User: Which surface of bacterial riboflavin kinase does this minibinder cover?

Target: MIGGIIVHGDGLGKTLGYPTANIDVEPSSVRFESGVYAARATLHGKIYDAALVIIQSPWKVEAHLLDYAGPDIYGQELRIEPIQRVSSLERYDDIDELKAKIGRDITLVRQVFEDVAIREDRDDHVL

Starting binder: MVHFRGIKKTNPLVLIAAAVRAKPNRRDLFVKAVKEDPKLELVEKYFYWFSIFYVVRDSKGNEFAVQFSDDNARIEKV

A model of the two together, with the target as the first chain:
Amino acid sequence: MIGGIIVHGDGLGKTLGYPTANIDVEPSSVRFESGVYAARATLHGKIYDAALVIIQSPWKVEAHLLDYAGPDIYGQELRIEPIQRVSSLERYDDIDELKAKIGRDITLVRQVFEDVAIREDRDDHVL
Amino acid sequence: MVHFRGIKKTNPLVLIAAAVRAKPNRRDLFVKAVKEDPKLELVEKYFYWFSIFYVVRDSKGNEFAVQFSDDNARIEKV
Repeated sequence: MIGGIIVHGDGLGKTLGYPTANIDVEPSSVRFESGVYAARATLHGKIYDAALVIIQSPWKVEAHLLDYAGPDIYGQELRIEPIQRVSSLERYDDIDELKAKIGRDITLVRQVFEDVAIREDRDDHVL
Repeated sequence: MVHFRGIKKTNPLVLIAAAVRAKPNRRDLFVKAVKEDPKLELVEKYFYWFSIFYVVRDSKGNEFAVQFSDDNARIEKV
């Protein structure tokens, strides 16, 4: 479980079409390896599927709430739970290659949530 | 504000980051200031997902990753 106040980041996500939440959290409170994760976020009592990025060095924690269309969330507390690491981080110097990587990662995140929903339905009907 | 770890506040890199961090064109100003400083070398610029990082080497050979938020900068020895 990761929790912190949403602060402004670089603005790159918005430019690429993926509004992002930067989470103000201390490195010592996050024990997940660097990577892209499928995650569940809680914001103001509502739960969202999210892509979570953890970068241990240099330090950064950022999230994209899937299908969020609500108002500006800066200054609010976000609680986020990583579910599954779906991808590694890769350095890019080309913005188009970066955008393609982010798109693939978000597809992997969505697949995790599709798989979770299928398992939960099947568990209601044991054998 | 400038958040820094593993670097002294008197290092030219900290001073440059502090001077440019809140300006709309801070990244261009940052790159220009680093390139103009004889004690600093801009090693690379890269993206990690939604984040932009610069790697800068000082006159002692130490390397630092630099990133900017809207009104802040973070510098970490790498």

Reply: It covers a largely hydrophobic pocket lined by the target's Val36, Ala51, Val53, Ile102 and Ile106, a strand carrying Lys60 and Glu62, and loops around Asp10, Pro58 and Arg91. The structures here are predictions, and every binding outcome is computed from their interfaces rather than measured.

User: What happens on changing the binder's aspartate 70 to glycine?

Reply: Asp70, in a loop, rests against the target's His8. Predicted affinity increases, and this variant becomes the working design. Gly70 makes a backbone-to-backbone hydrogen bond with His8, while binder Phe68 and Ser69 gain hydrogen bonds to target Lys60 and Asn22. Glycine probably lets the backbone settle closer.

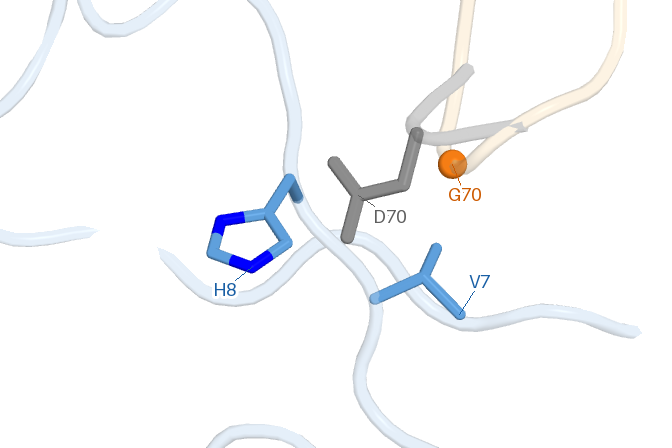
Aspartate 70 to glycine near target Val7 and His8, with the old binder overlaid on the new pose, the old side chain gray, the new residue orange and target residues blue. These views use one predicted model apiece and draw its polar contacts as dashes; the text follows the consensus of the predictions, so the two can differ.

User: And phenylalanine 50 to glycine?

Reply: This loop residue touches the target's Gly13, Leu16, Tyr18, Thr20, Glu62 and Ile102. The variant ranks far better, and the edit is kept. Gly50 retains only the backbone hydrogen bond to Glu62, but binder Trp49 now reaches target Thr20 and His64, and binder Ile52 meets target Leu12. The ring may have been keeping its neighbors from seating fully.

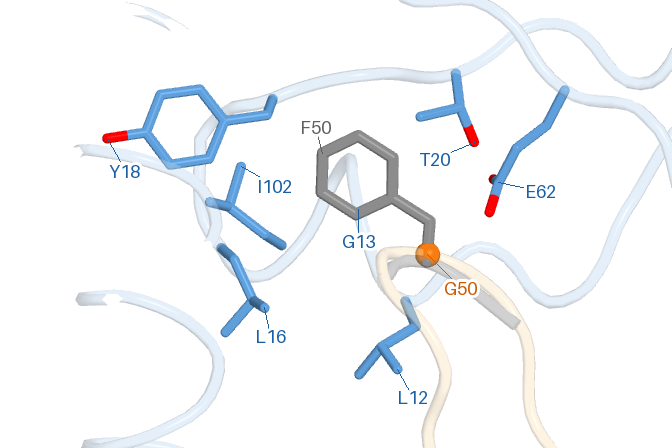
Phenylalanine 50 to glycine, with target residues including Tyr18, Thr20 and Glu62.

User: What about tyrosine 46 to glutamate?

Reply: Tyr46, on the second strand, lies against the target's Arg91. The edit is predicted to be harmful, so tyrosine stays. Glu46 forms a salt bridge with Arg91, but binder Tyr48 loses contact with target Ile55. The charge pair may not repay the loss of a ring against arginine.

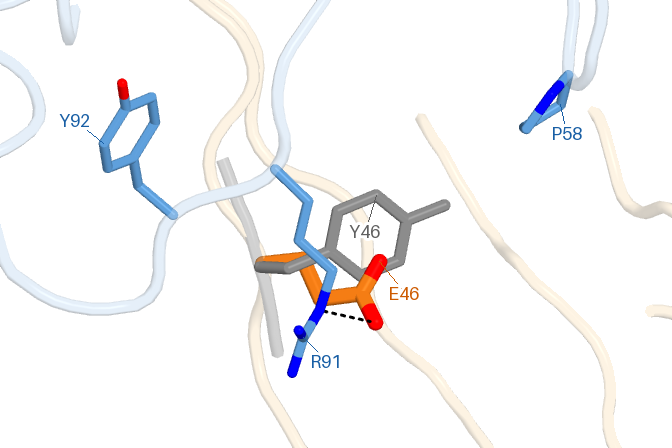
Tyrosine 46 to glutamate, with target Pro58, Arg91 and Tyr92.

User: How does tyrosine 48 to isoleucine fare?

Reply: On the same strand, Tyr48 contacts the target's Ile55, Leu89, Glu90 and Arg91. The variant outperforms the working design in silico and replaces it. Ile48 keeps these partners except Glu90, and binder Glu44 loses its salt bridge to Arg91. A compact aliphatic side chain plausibly fits the Ile55 and Leu89 patch better.

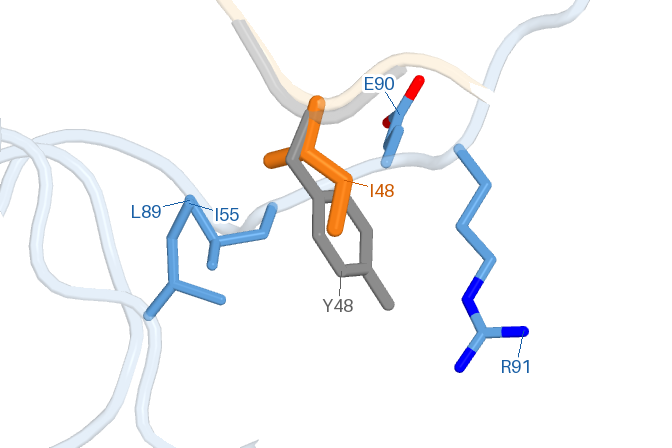
Tyrosine 48 to isoleucine among target Ile55, Leu89, Glu90 and Arg91.

User: And the binder's own lysine 60 to aspartate?

Reply: That loop residue has no consistent contact with the target. The edit is predicted to be harmless, though it is not carried forward. Asp60 finds no lasting partner either, which probably explains why reversing the charge matters so little.

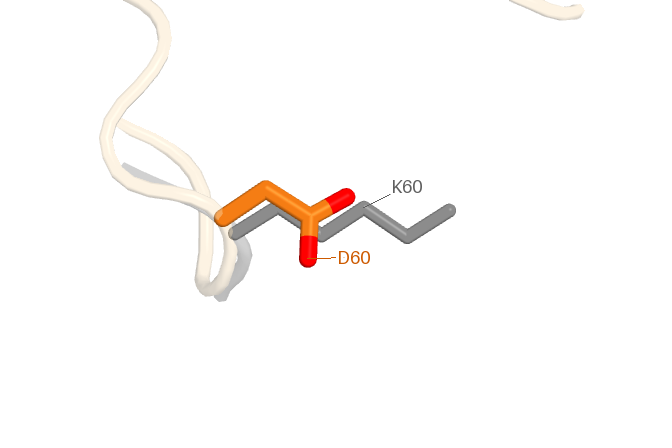
Binder lysine 60 to aspartate, with no target residue near enough to draw.

User: What about tryptophan 49 to valine together with glutamate 76 to phenylalanine?

Reply: Trp49 reaches from a loop into the hydrophobic pocket and hydrogen-bonds to target Asp105. Glu76, on the fifth strand, touches target Pro58 and hydrogen-bonds to Ser57 and the Trp59 backbone. Predicted affinity decreases sharply, and both edits are dropped. The binder cannot be placed reliably, so its new contacts are unknown. Emptying the pocket is a plausible cause, but neither edit is tested alone.

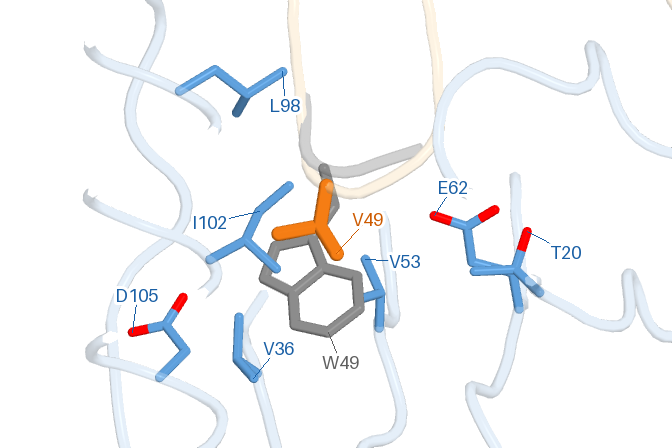
Tryptophan 49 to valine, with target residues including Val36, Val53, Ile102 and Asp105.

User: What does glycine 70 to threonine do?

Reply: Gly70 pairs with the backbone of target His8. This variant ranks worse, so glycine remains. Thr70 keeps that bond and adds another to the His8 backbone, but binder Ser69 loses its bond to target Asn22. A side chain here may nudge the neighboring strand out of position.

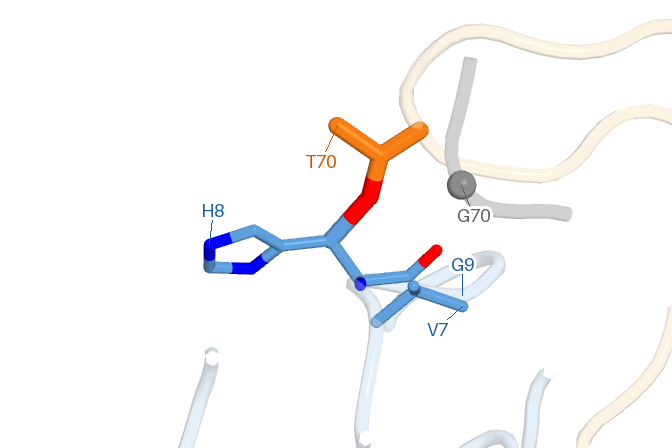
Glycine 70 to threonine beside target Val7, His8 and Gly9.

User: And serine 51 to aspartate?

Reply: Ser51, on the third strand, touches target Lys60 and hydrogen-bonds to Glu62. Predicted affinity decreases, and serine is retained. Asp51 gains a salt bridge to Lys60 but sits near the target's acidic Asp10 and Glu62, where repulsion likely outweighs the gain. Binder Gln67 and Ser69 also lose their respective contacts with target Lys60 and Asn22.

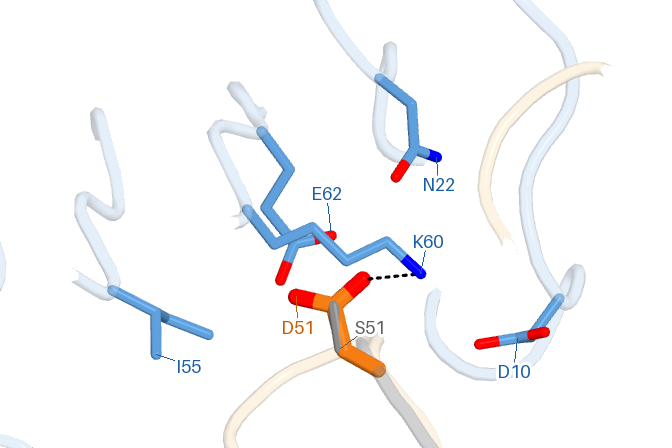
Serine 51 to aspartate, with target residues including Asp10, Lys60 and Glu62.

User: How about alanine 65 to tryptophan?

Reply: Ala65, on the fourth strand, sits against target Pro58. The variant underperforms in silico and is set aside. Trp65 touches Ser57 as well as Pro58, and binder Phe53 reaches target Lys60, but binder Glu76 loses its hydrogen bond to Ser57. The large ring may crowd this target loop.

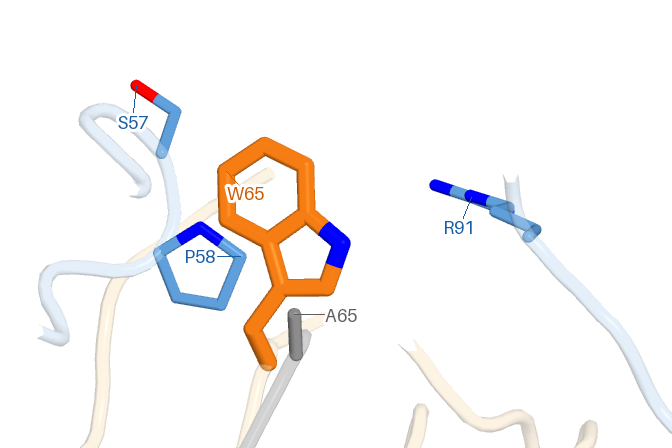
Alanine 65 to tryptophan, with target Ser57, Pro58 and Arg91.

User: What comes of isoleucine 52 to leucine?

Reply: Ile52, on the third strand, leans on target Asp10 and hydrogen-bonds to it through the backbone. The edit is predicted to be harmful and is left out. Leu52 preserves those contacts, while binder Gln67 no longer rests against target Pro58 and Lys60. Isoleucine's branching near the backbone favors strands and may help hold the sheet in shape.

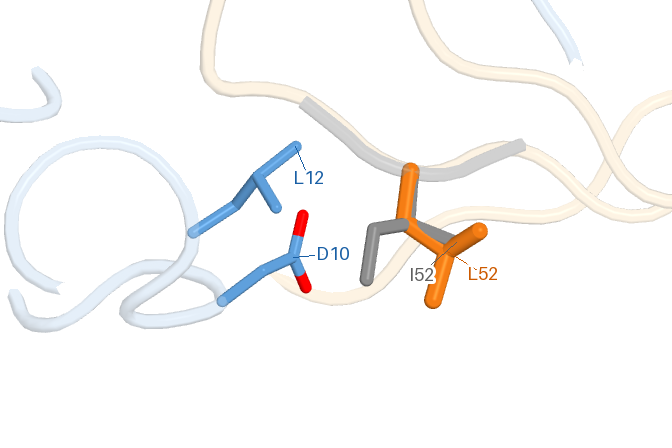
Isoleucine 52 to leucine beside target Asp10 and Leu12.

User: And tyrosine 46 to phenylalanine with glycine 70 to isoleucine?

Reply: Tyr46 touches target Arg91, and Gly70 bonds to target His8. The pair ranks worse, and neither is kept. Phe46 still meets Arg91, while Ile70 touches His8 without the backbone bond. Binder Phe68 loses its bond to target Lys60, binder Gln67 trades packing for a bond to that lysine, and binder Glu44 regains its salt bridge. Bulk at position 70 is a reasonable suspect, given aspartate and threonine there, but the missing tyrosine hydroxyl could also matter.

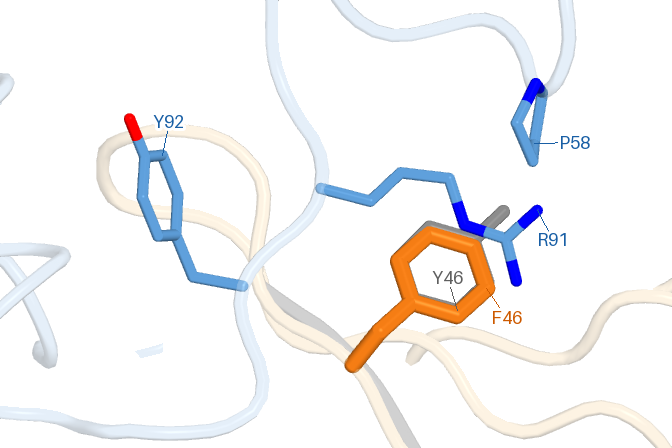
Tyrosine 46 to phenylalanine, with target Pro58, Arg91 and Tyr92.

User: What about tyrosine 46 to tryptophan?

Reply: Again the old ring lies along target Arg91. Predicted affinity decreases, so Tyr46 stays. Trp46 keeps that contact, while binder Glu76 loses its bond to the backbone of target Trp59. The local contacts offer no clear explanation.

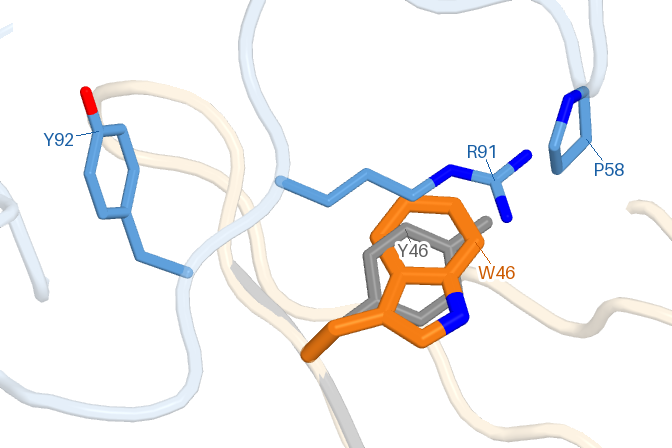
Tyrosine 46 to tryptophan, with target Pro58, Arg91 and Tyr92.

User: How do arginine 27 to histidine and isoleucine 48 to tyrosine fare together?

Reply: Arg27, on the second helix, forms a salt bridge with target Asp10 and bonds to its backbone. Ile48 touches target Ile55, Leu89 and Arg91. The variant ranks about the same, leaving the working design unchanged. His27 hydrogen-bonds to Asp10 without a salt bridge, and Tyr48 adds target Glu90. Binder Glu44 pairs with Arg91 again, and binder Ser51 bonds to target Lys60. Gains and losses may cancel, but the effects cannot be separated here.

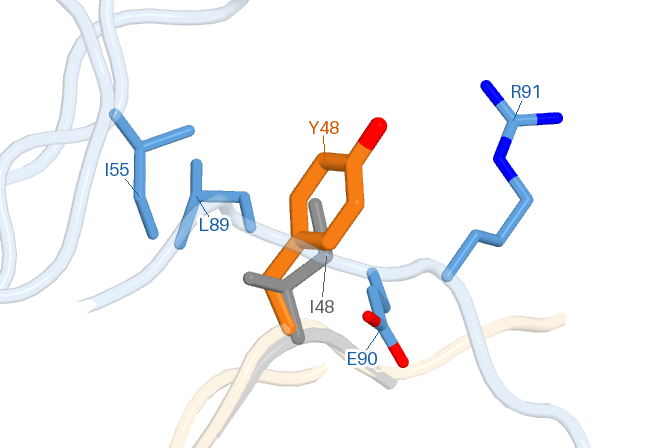
Isoleucine 48 to tyrosine among target Ile55, Leu89, Glu90 and Arg91.

User: And isoleucine 52 to methionine?

Reply: Ile52 meets target Asp10 through packing and a backbone bond. Methionine underperforms in silico and is not adopted. The contacts are unchanged and do not explain this, although methionine, like leucine, lacks isoleucine's strand-favoring branch.

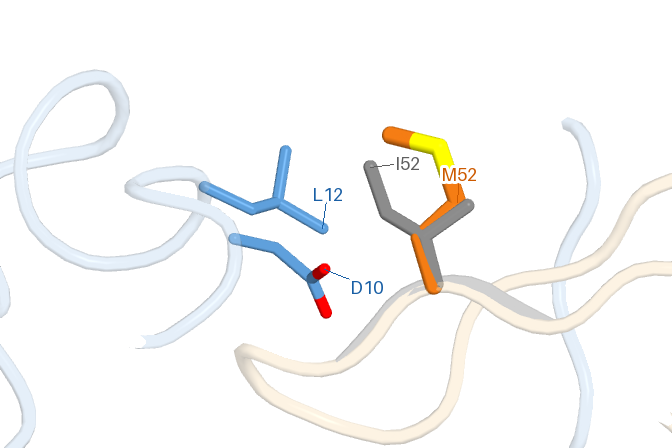
Isoleucine 52 to methionine beside target Asp10 and Leu12.

User: What about arginine 27 to histidine with isoleucine 48 to tryptophan?

Reply: Arg27 pairs with target Asp10, and Ile48 covers target Ile55, Leu89 and Arg91. This combination ranks worse and is dropped. His27, Glu44 and Ser51 in the binder behave as in the tyrosine pairing, but Trp48 gains target Glu90 while losing Leu89. Since the two pairings differ only at position 48, tryptophan appears the poorer fit, perhaps through its bulk.

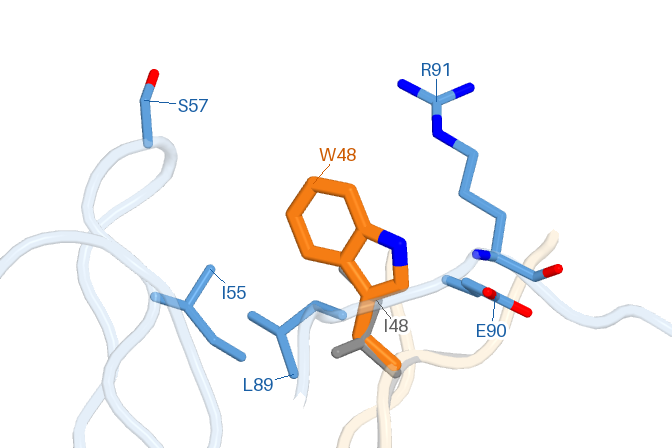
Isoleucine 48 to tryptophan, with target Ile55, Ser57, Leu89, Glu90 and Arg91.

User: And valine 66 to leucine with glutamine 67 to threonine?

Reply: Both sit on the fourth strand. Val66 has no persistent target contact, while Gln67 touches target Pro58 and Lys60 and bonds to the Trp59 backbone. The pair is predicted to be helpful and joins the working design. Leu66 just grazes Pro58, and Thr67 touches and hydrogen-bonds to Lys60. Binder Ser69 also meets that lysine, while binder Glu76 settles against target Ser57 and loses its Trp59 bond. A better fit around Lys60 may be responsible, though neither edit can take the credit alone.

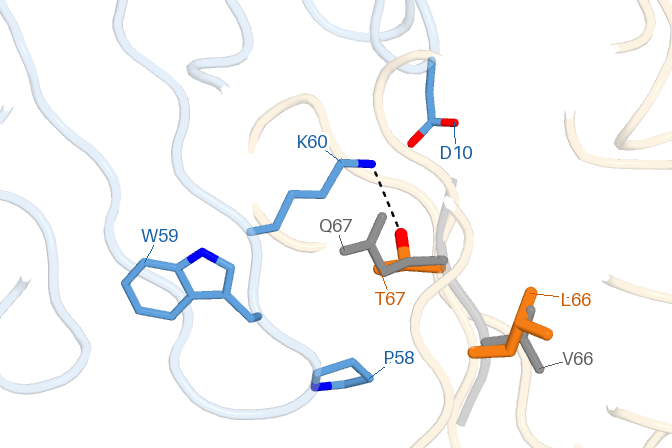
Glutamine 67 to threonine and valine 66 to leucine, with target Asp10, Pro58, Trp59 and Lys60.

User: Which design ranks best overall?

Reply: The one carrying Ile48, Gly50, Leu66, Thr67 and Gly70, which ranks far better than the start and has a confidently predicted interface.

Its sequence: MVHFRGIKKTNPLVLIAAAVRAKPNRRDLFVKAVKEDPKLELVEKYFIWGSIFYVVRDSKGNEFALTFSGDNARIEKV

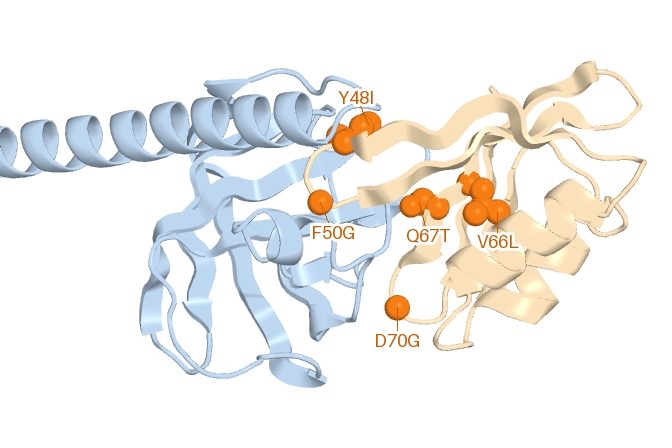
The whole final complex, with the target pale blue, the binder pale orange and side chains that differ from the start as orange spheres.

User: What does this target want from a binder?

Reply: The predictions favor a hydrophobic center, with binder Trp49 in the pocket, Phe47 against target Leu12, Ile95 and Leu98, and a compact Ile48 on target Ile55 and Leu89. Glycine is preferred at binder positions 50 and 70, where the backbone does the bonding.

Around that center, they favor binder Tyr46 against target Arg91, Ile52 beside target Asp10, a small Ala65 on target Pro58, and a neutral Ser51 bonded to target Glu62. Binder Leu66 and Thr67 are favored as a pair, near target Pro58 and Lys60.

They disfavor acidic side chains at binder positions 46 and 51, tryptophan at 46, 48 or 65, leucine or methionine at 52, bulk at 50 or 70, and replacing Trp49 and Glu76 together. An added contact or salt bridge does not ensure higher predicted affinity, especially when contacts elsewhere are lost.